# Side-chain swaps in a minibinder against an adenylyltransferase/cytidyltransferase family protein

A patch of exposed leucines bordered by lysines poses a mixed chemical problem: a binder must cover the hydrocarbon while leaving the nearby charges paired or in water. The patch considered here belongs to an adenylyltransferase/cytidyltransferase family protein from Metamycoplasmataceae, and the binder is a helical miniprotein of 94 residues. All structures and effects on binding come from computation, not experiment.

Target sequence: MIKAIFPGSFDPFHEGHRFVVKQALQDFDFIFIVVSWNENKKRQNTFVKSKEEIEKMFSNEKDRIQVLINEKELTTDLAKKLNCFNIIRGCRNEEDKFYEEKLKYKYLLLEKRLNFFYYFANENTRNISSSNLKNKQ

Starting binder sequence: NELRERFYEEIREILQPLIELIERLAEEDGDDPELVERYINRILRRFVDDDEEEAFDLLDLVPKVYPDRDFIELAREVKRKYRELRREYREALQ

Folding the sequences together gives this model.
């Protein structure tokens, strides 16, 4: 069973996020969708409300998805706790790729076991996300 | 033990300018101080544990996060000083 973690603020969880999960379910057997705190953003919905909305959206895939709340831990600490080192990231555009690459190296400074899988959140940019099929670490 | 403690003190001294540069670059980038402290502690631990390969790998990752020409030059100097210090320490143990 190949598992992955998809972290995000998800306030709200929108169609781009749904498309990322749909693509990732072709590569992974099980996904932890983790509603994470972001100190740089104010939440409009509670963590619990976001979790419930995501659970409702994926009710037909409940044996392949678990929604978790992470209010205080770094993603690297959560990966250790779940014993799952595959990280899903969504990219909206080319500028996001630049930001995401820098973020990857920040995480690798803390935990070299992490593997990053990138999915474009827009079907029109699907061909640009060729790297989402490989673990380059 | 006194030799090992001196080795550790000298390692910290060699790394200090590099640590200060990492802290400055991370602050300019707006990074969480707790995250930066974890980077630094991991780097320091690898040098103190005398794990050269992993220590140097971590130094090579830093410019991928914070591109900076001064860092690259300083890291090169730190690697050189560390190798000299380690050789002296190992010779003293024999």
């Amino acid at each position: 069973m190949i598992k992955a973690i998809f972290p995000g603020s998800f306030d709200p969880f929108h169609e781009g996020h749904r498309f990322v999960v749909k693509q990732a379910l072709q590569d992974f057997d099980f996904i932890f969708i983790v509603v994470s705190w972001n100190e740089n953003k104010k939440r409009q919905n509670t963590f619990v409300k976001s979790k419930e909305e995501i659970e409702k959206m994926f009710s037909n895939e409940k044996d392949r998805i678990q929604v978790l709340i992470n209010e205080k831990e770094l993603t690297t600490d959560l990966a250790k706790k779940l014993n799952c080192f595959n990280i899903i990231r969504g990219c909206r555009n080319e500028e996001d790729k630049f930001y995401e690459e820098k973020l990857k190296y920040k995480y690798l400074l803390l935990e070299k076991r992490l593997n990053f899988f990138y999915y474009f959140a827009n079907e029109n940019t699907r061909n640009i996300s060729s790297s989402n099929l490989k673990n380059k670490q | 033990n006194e030799l090992r403690e001196r080795f550790y003190e000298e390692i910290r001294e060699i790394l200090q300018p590099l640590i200060e540069l990492i802290e400055r670059l991370a602050e300019e980038d707006g990074d969480d101080p707790e995250l930066v402290e974890r980077y630094i502690n991991r780097i320091l631990r690898r040098f103190v544990d005398d794990d050269e390969e992993e220590a140097f790998d971590l130094l090579d990752l830093v410019p991928k996060v914070y591109p900076d020409r001064d860092f690259i030059e300083l890291a090169r100097e730190v690697k050189r000083k560390y190798r000299e210090l380690r050789r002296e320490y190992r010779e003293a143990l024999q």

At the start, binder helices 2 and 3 cover the target helix bearing Tyr105, Lys106, Leu108, Leu109 and Leu110, with helix 2 also reaching target Leu74. Binder aspartates pair with target Lys102, Lys106 and Lys112. Each mutant is made from and compared with the working design, the best sequence up to that point.

## Helices 2 and 3 around target Leu109

Swapping binder leucine 61 to methionine and tyrosine 66 to leucine is predicted to weaken binding greatly. Leu61, on helix 3, rests against target Tyr105, Leu108 and Leu109, while the loop residue Tyr66 only grazes target Lys106. The mutant cannot be placed reliably on the target, and the effects of the two swaps cannot be separated.

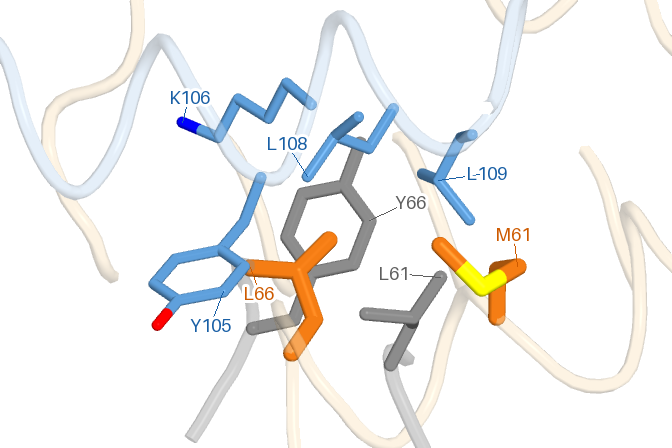
Leucine 61 to methionine and tyrosine 66 to leucine, with old side chains in gray, new ones in orange and target Tyr105, Lys106, Leu108 and Leu109 in blue. In every panel, a dashed line is a polar contact in that particular model; some don't hold up in repeat predictions, and the text doesn't count them.

Changing arginine 42 to tryptophan also sharply weakens predicted binding. From helix 2, Arg42 lies against target Leu109 and Leu110 and hydrogen-bonds to their backbone. No dependable complex emerges with tryptophan, whose rigid ring probably fits poorly at the end of the target helix.

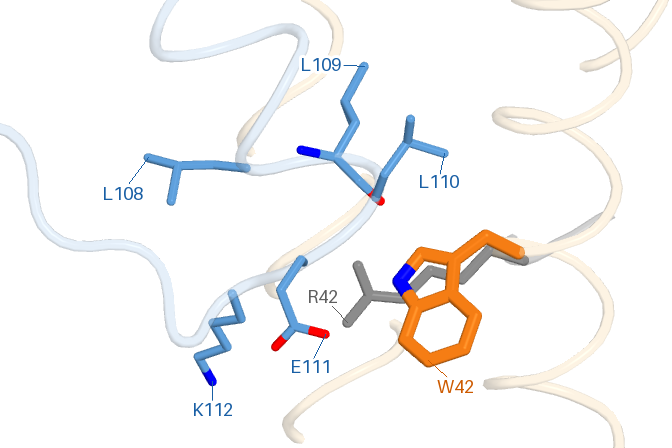
Arginine 42 to tryptophan, beside target Leu108 through Lys112.

The mutant combining leucine 58 to alanine with leucine 61 to isoleucine is predicted to strengthen binding. On helix 3, Ala58 gives up most of the contact with target Leu109, while Ile61 still covers target Tyr105, Leu108 and Leu109. Binder Ile43 now reaches Leu109, and binder Arg46 hydrogen-bonds to the Leu108 backbone. Less bulk on helix 3 may let helix 2 settle differently, outweighing the loss of some packing on target Leu110 and of the salt bridge from binder Asp29 to target Lys106. Both swaps enter the working design.

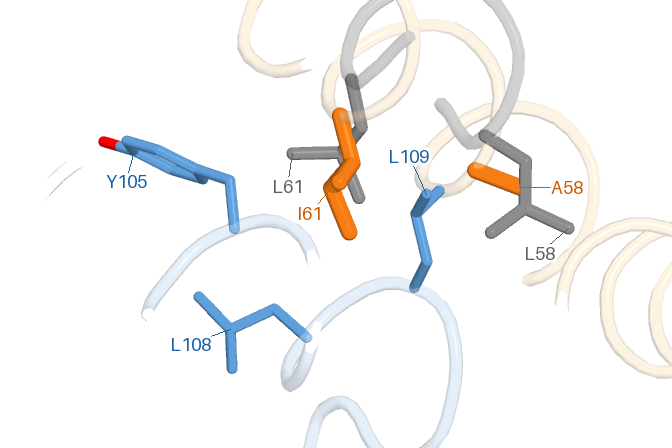
Leucine 58 to alanine and leucine 61 to isoleucine, with target Tyr105, Leu108 and Leu109.

Predicted binding strengthens again on changing arginine 42 to serine. Arginine touches target Leu110 and bonds to its backbone, whereas serine bonds to the backbone of target Leu109. Backbone groups near a helix end often lack partners, and a small hydroxyl may satisfy one without crowding. Ser42 is carried forward.

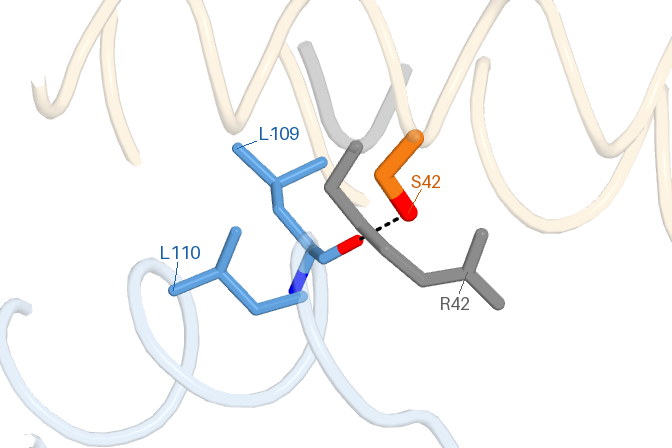
Arginine 42 to serine, next to target Leu109 and Leu110.

## The flanks at target Tyr105 and Leu74

Together, valine 62 to methionine and valine 65 to tryptophan are predicted to weaken binding. On helix 3, Val62 skims target Leu109, and Val65 sits against target Tyr105 and Lys106. In the mutant, Met62 meets Tyr105, while Trp65 reaches target Phe98 and Glu101, hydrogen-bonding to the latter. The binder shifts and gains salt bridges, but its Tyr39 and Ile61 leave Leu109, suggesting that the added bulk costs central packing.

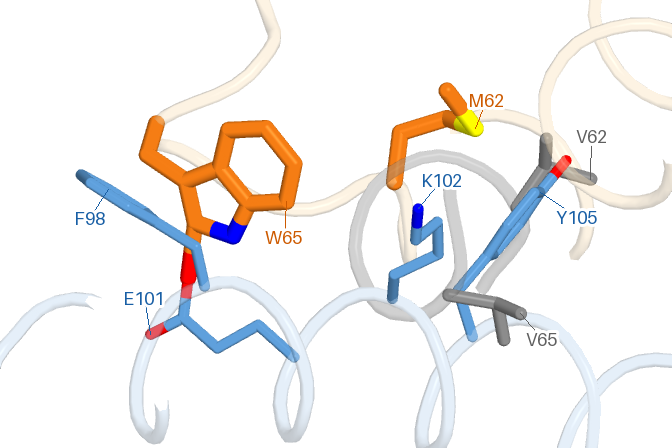
Valine 62 to methionine and valine 65 to tryptophan near target Phe98, Glu101, Lys102 and Tyr105, with the old binder laid onto the new pose.

Enlarging leucine 35 to phenylalanine weakens modelled binding. This helix 2 side chain trades target Leu74 for target Lys106 and Leu110, the same residues with which binder Tyr39 loses contact. The ring appears to compete with its neighbor for surface already covered.

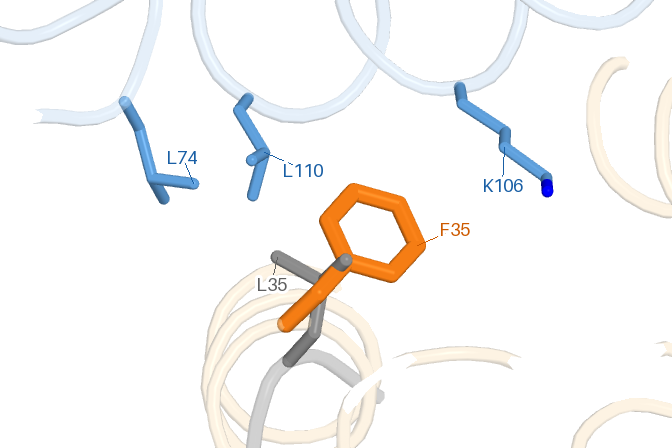
Leucine 35 to phenylalanine, among target Leu74, Lys106 and Leu110.

## The nonpolar center

Swapping isoleucine 61 to methionine leaves predicted binding about the same. Methionine covers target Tyr105, Leu108 and Leu109 as isoleucine does, although binder Lys64 loses a hydrogen bond to Tyr105. The position seems to accept either nonpolar shape, and Ile61 stays.

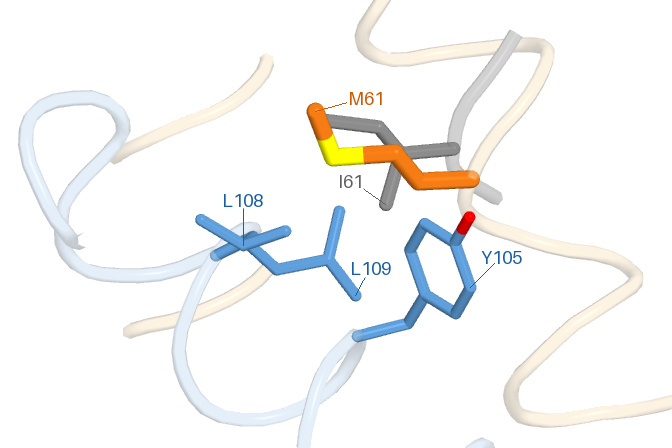
Isoleucine 61 to methionine, against target Tyr105, Leu108 and Leu109.

When isoleucine 43 to aspartate accompanies isoleucine 61 to methionine, binding is predicted to weaken severely. Both isoleucines touch target Leu109, and the mutant has no trustworthy bound arrangement. Because Met61 alone is tolerated, the likely cause is Asp43 on helix 2, which would put a charge among nonpolar groups and might also disturb the binder's fold.

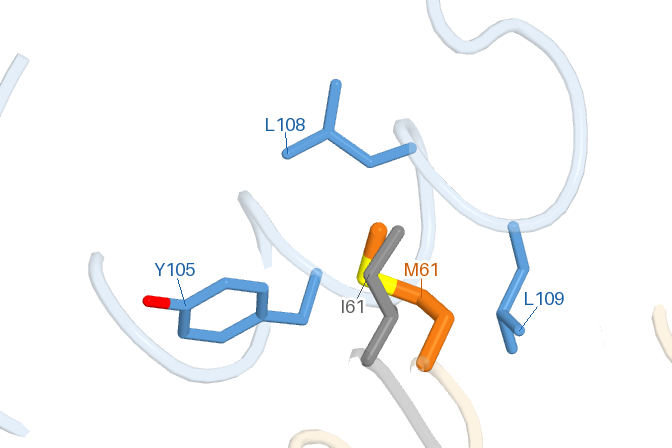
The isoleucine 61 to methionine swap of this double mutant, with target Tyr105, Leu108 and Leu109.

## The charged rim

Little change in binding is predicted for aspartate 29 to serine with glutamate 54 to alanine. Ser29 on helix 1 gives up the salt bridge to target Lys102, and Ala54 on helix 3 still touches target Lys112 but cannot pair with its charge. Binder Asp51 takes up Lys112 as binder Asp50 releases it, so nearby acids may substitute for one another. Neither swap is kept.

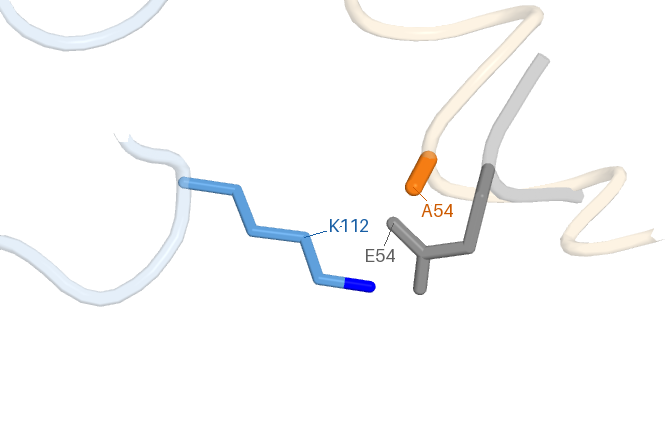
Glutamate 54 to alanine, beside target Lys112.

Arginine 46 to alanine with valine 65 to alanine is likewise predicted to leave binding essentially unchanged. Helix 2 loses the Arg46 hydrogen bonds to the backbone of target Leu108 and Leu109, while Ala65 retains contact with target Tyr105 and Lys106. Binder Asp29 and Tyr66 engage Lys106 and binder Pro67 meets target Lys102, but salt bridges to target Lys112 lapse. Gains and losses may cancel, and the working design stands.

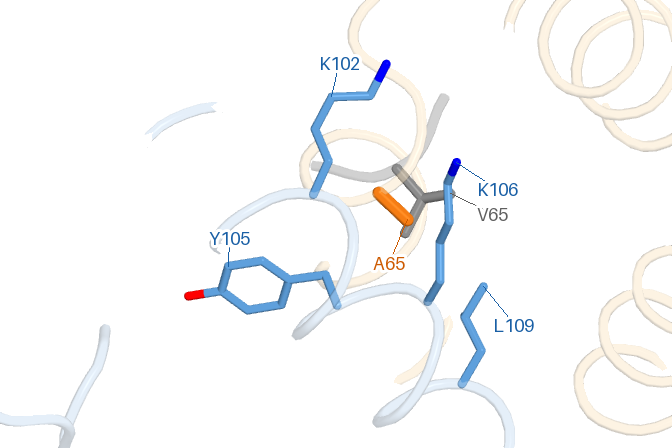
Valine 65 to alanine, with target Lys102, Tyr105, Lys106 and Leu109.

Pairing arginine 45 to glutamate with arginine 46 to alanine is predicted to weaken binding. Arg45 only brushes target Leu110 and Arg46 bonds to the target backbone; neither replacement holds a lasting contact. Binder Ile43 also leaves target Leu109. The difference from the preceding mutant could reflect an unfavorable acid near the target helix's carboxyl end, or the absence of compensation from Ala65.

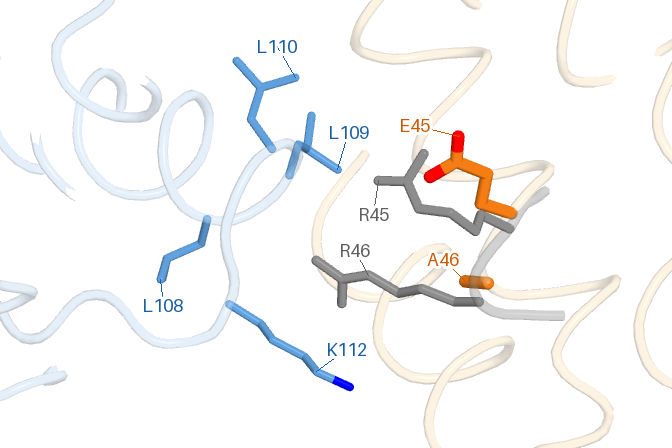
Arginine 45 to glutamate and arginine 46 to alanine, near target Leu108, Leu109, Leu110 and Lys112.

## Helix 2 and its neighbors along target Lys106 to Leu110

A large weakening of binding is predicted for aspartate 31 to tyrosine with serine 42 to tryptophan. The loop residue Asp31 loses its salt bridge to target Lys106, and position 42 its bond to the target Leu109 backbone. The binder docks differently, with Trp42 against target Asp27, Phe117, Tyr118 and Tyr119, and Tyr31 just reaching target Asn115. These new contacts probably reflect a failure to fit the original site.

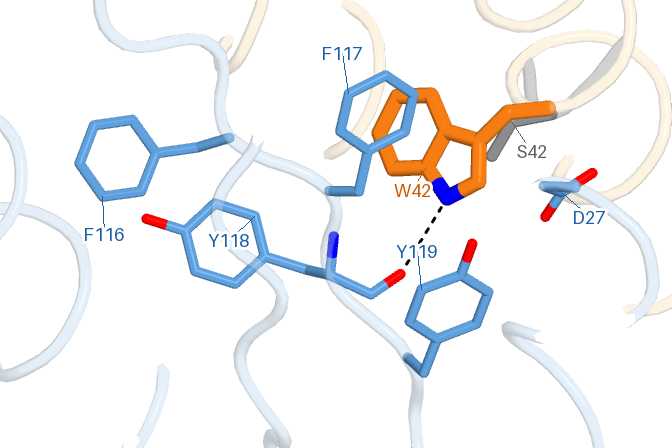
Serine 42 to tryptophan near target Asp27 and Phe116 through Tyr119, with the old binder laid onto the new pose.

Returning serine 42 to arginine while changing valine 62 to isoleucine greatly weakens computed binding. Ser42 bonds to target Leu109 and Val62 lies at its edge, but the mutant yields no credible complex. Arg42 is accommodated in earlier designs, so Ile62 or the combination may contribute.

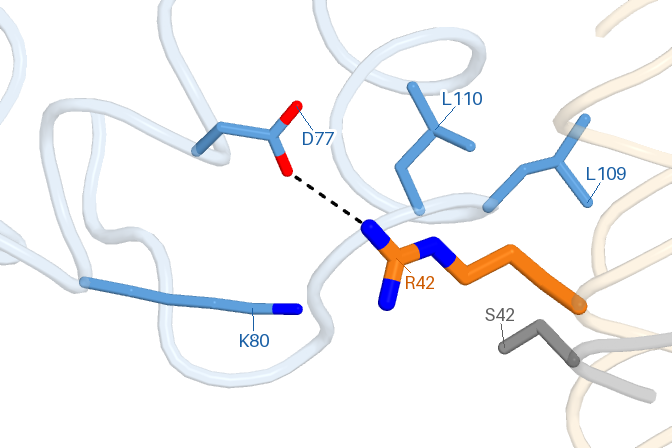
Serine 42 to arginine, with target Asp77, Lys80, Leu109 and Leu110.

Serine 42 to threonine with glutamate 54 to methionine is predicted to weaken binding. Despite its hydroxyl, Thr42 lacks the backbone hydrogen bond and only grazes target Leu109 and Leu110. Met54 touches target Lys112 without a salt bridge, which binder Asp57 now supplies. Since an earlier mutant tolerates losing Glu54, threonine's extra methyl group is the likelier cause, though it is not tested alone.

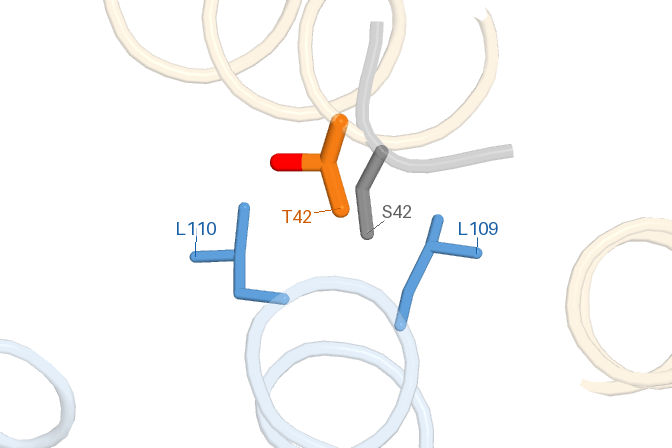
Serine 42 to threonine, beside target Leu109 and Leu110.

With leucine 35 to tryptophan, predicted binding weakens drastically. Leu35 rests on target Leu74, whereas the tryptophan mutant has no reliable placement. Taken with the phenylalanine result, this suggests that the fit deteriorates as the side chain grows.

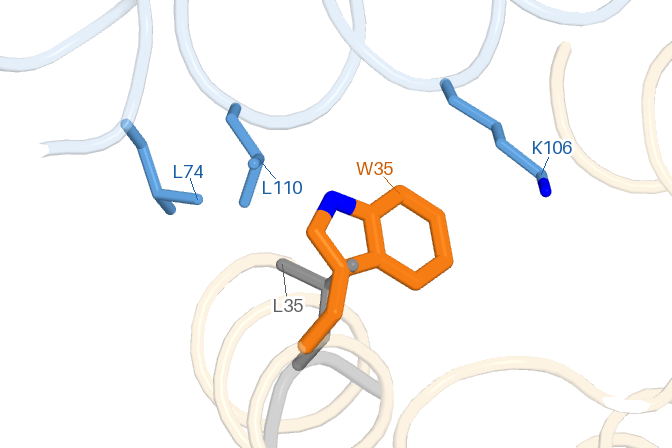
Leucine 35 to tryptophan, among target Leu74, Lys106 and Leu110.

Combining leucine 35 to phenylalanine with arginine 45 to aspartate is expected to weaken binding. Phe35 again leaves target Leu74 for target Lys106 and Leu110, and binder Tyr39 loses Leu110. Asp45 gives up arginine's faint contact with that same leucine. Phe35 is unfavorable alone, so the acid need not be responsible.

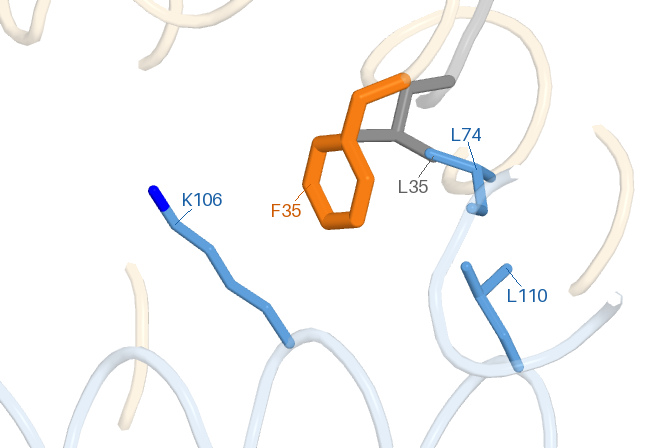
The leucine 35 to phenylalanine swap of this double mutant, with target Leu74, Lys106 and Leu110.

Aspartate 31 to leucine with valine 62 to isoleucine is predicted to weaken binding greatly. Ile62 meets target Leu109 more fully than valine does, but Leu31 offers nothing in place of the salt bridge to target Lys106. Binder Asp29 also loses target Lys102, and binder Arg38 approaches the like charge of target Lys80. Lost charge pairing is a plausible cause, although both mutants containing Ile62 fare very poorly.

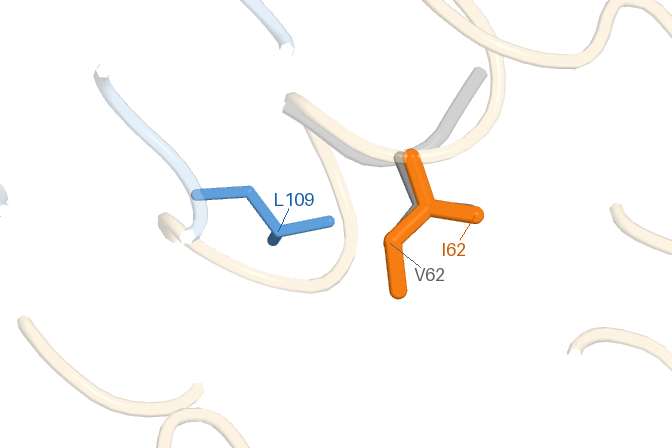
Valine 62 to isoleucine, next to target Leu109.

The single swap of serine 42 to phenylalanine strongly weakens modelled binding. It removes the hydroxyl that bonds to the target Leu109 backbone, and no convincing complex remains. As with tryptophan, there appears to be too little room for a ring.

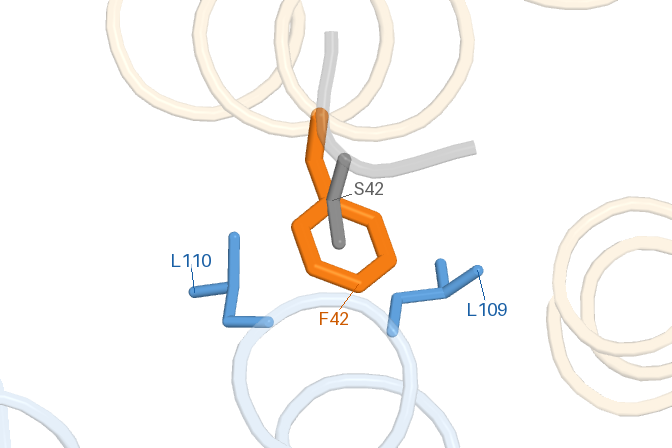
Serine 42 to phenylalanine, beside target Leu109 and Leu110.

Changing tyrosine 39 to isoleucine and valine 65 to alanine is predicted to strengthen binding. Both smaller residues keep their target partners: Lys106, Leu109 and Leu110 for Ile39 on helix 2, and Tyr105 and Lys106 for Ala65. Binder Asp29 regains its salt bridge to Lys106, binder Asp31 lies against that lysine, and binder Glu34 reaches target Leu74. Some contacts of binder Ile43, Arg46 and Asp50 are lost. Reduced bulk may allow closer seating around Lys106, but neither swap is tested alone. Both are kept.

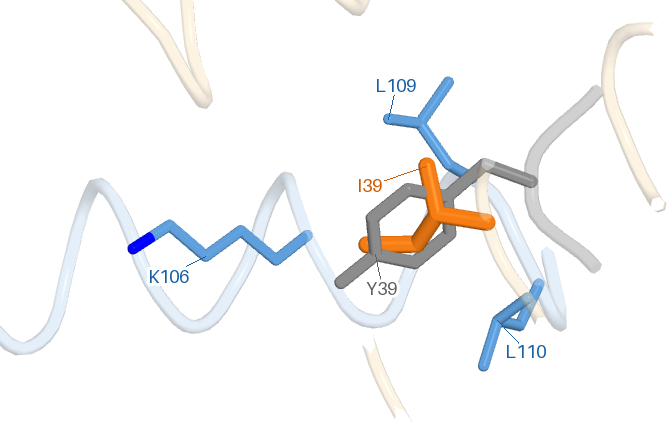
Tyrosine 39 to isoleucine, against target Lys106, Leu109 and Leu110.

## The whole interface

The best design carries Ile39, Ser42, Ala58, Ile61 and Ala65. Its interface is modelled with confidence, and it is predicted to bind far more strongly than the starting design.

Final binder sequence: NELRERFYEEIREILQPLIELIERLAEEDGDDPELVERIINSILRRFVDDDEEEAFDALDIVPKAYPDRDFIELAREVKRKYRELRREYREALQ

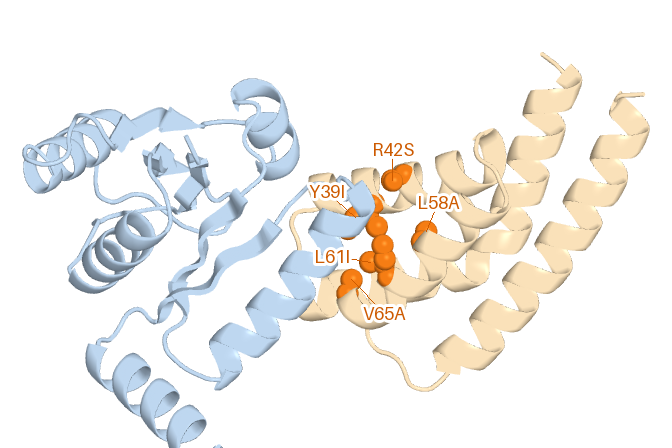
The final complex, with the target in pale blue, the binder in pale orange and side chains that differ from the start as orange spheres.

The predictions favor medium-sized aliphatic side chains at binder positions 35, 39 and 61, covering the target helix from Tyr105 to Leu110, with methionine also tolerated at 61. Alanine suits positions 58 and 65, although each gain comes with a partner swap. Position 42 does best with serine, which is small and hydrogen-bonds to the target Leu109 backbone, and position 43 is best left nonpolar.

Around this center, the favored design pairs binder Asp29 and Asp31 with target Lys106, Asp29 also with target Lys102, Glu54 with target Lys112, and Arg38 with target Asp77. Asp29 and Glu54 appear replaceable, whereas both double mutants lacking Asp31 fare very poorly. The predictions argue against aromatic rings at binder positions 35 and 42 and an acid at 43. On the less certain evidence of paired swaps, they also disfavor added bulk at 62 and 65 and an acid at 45.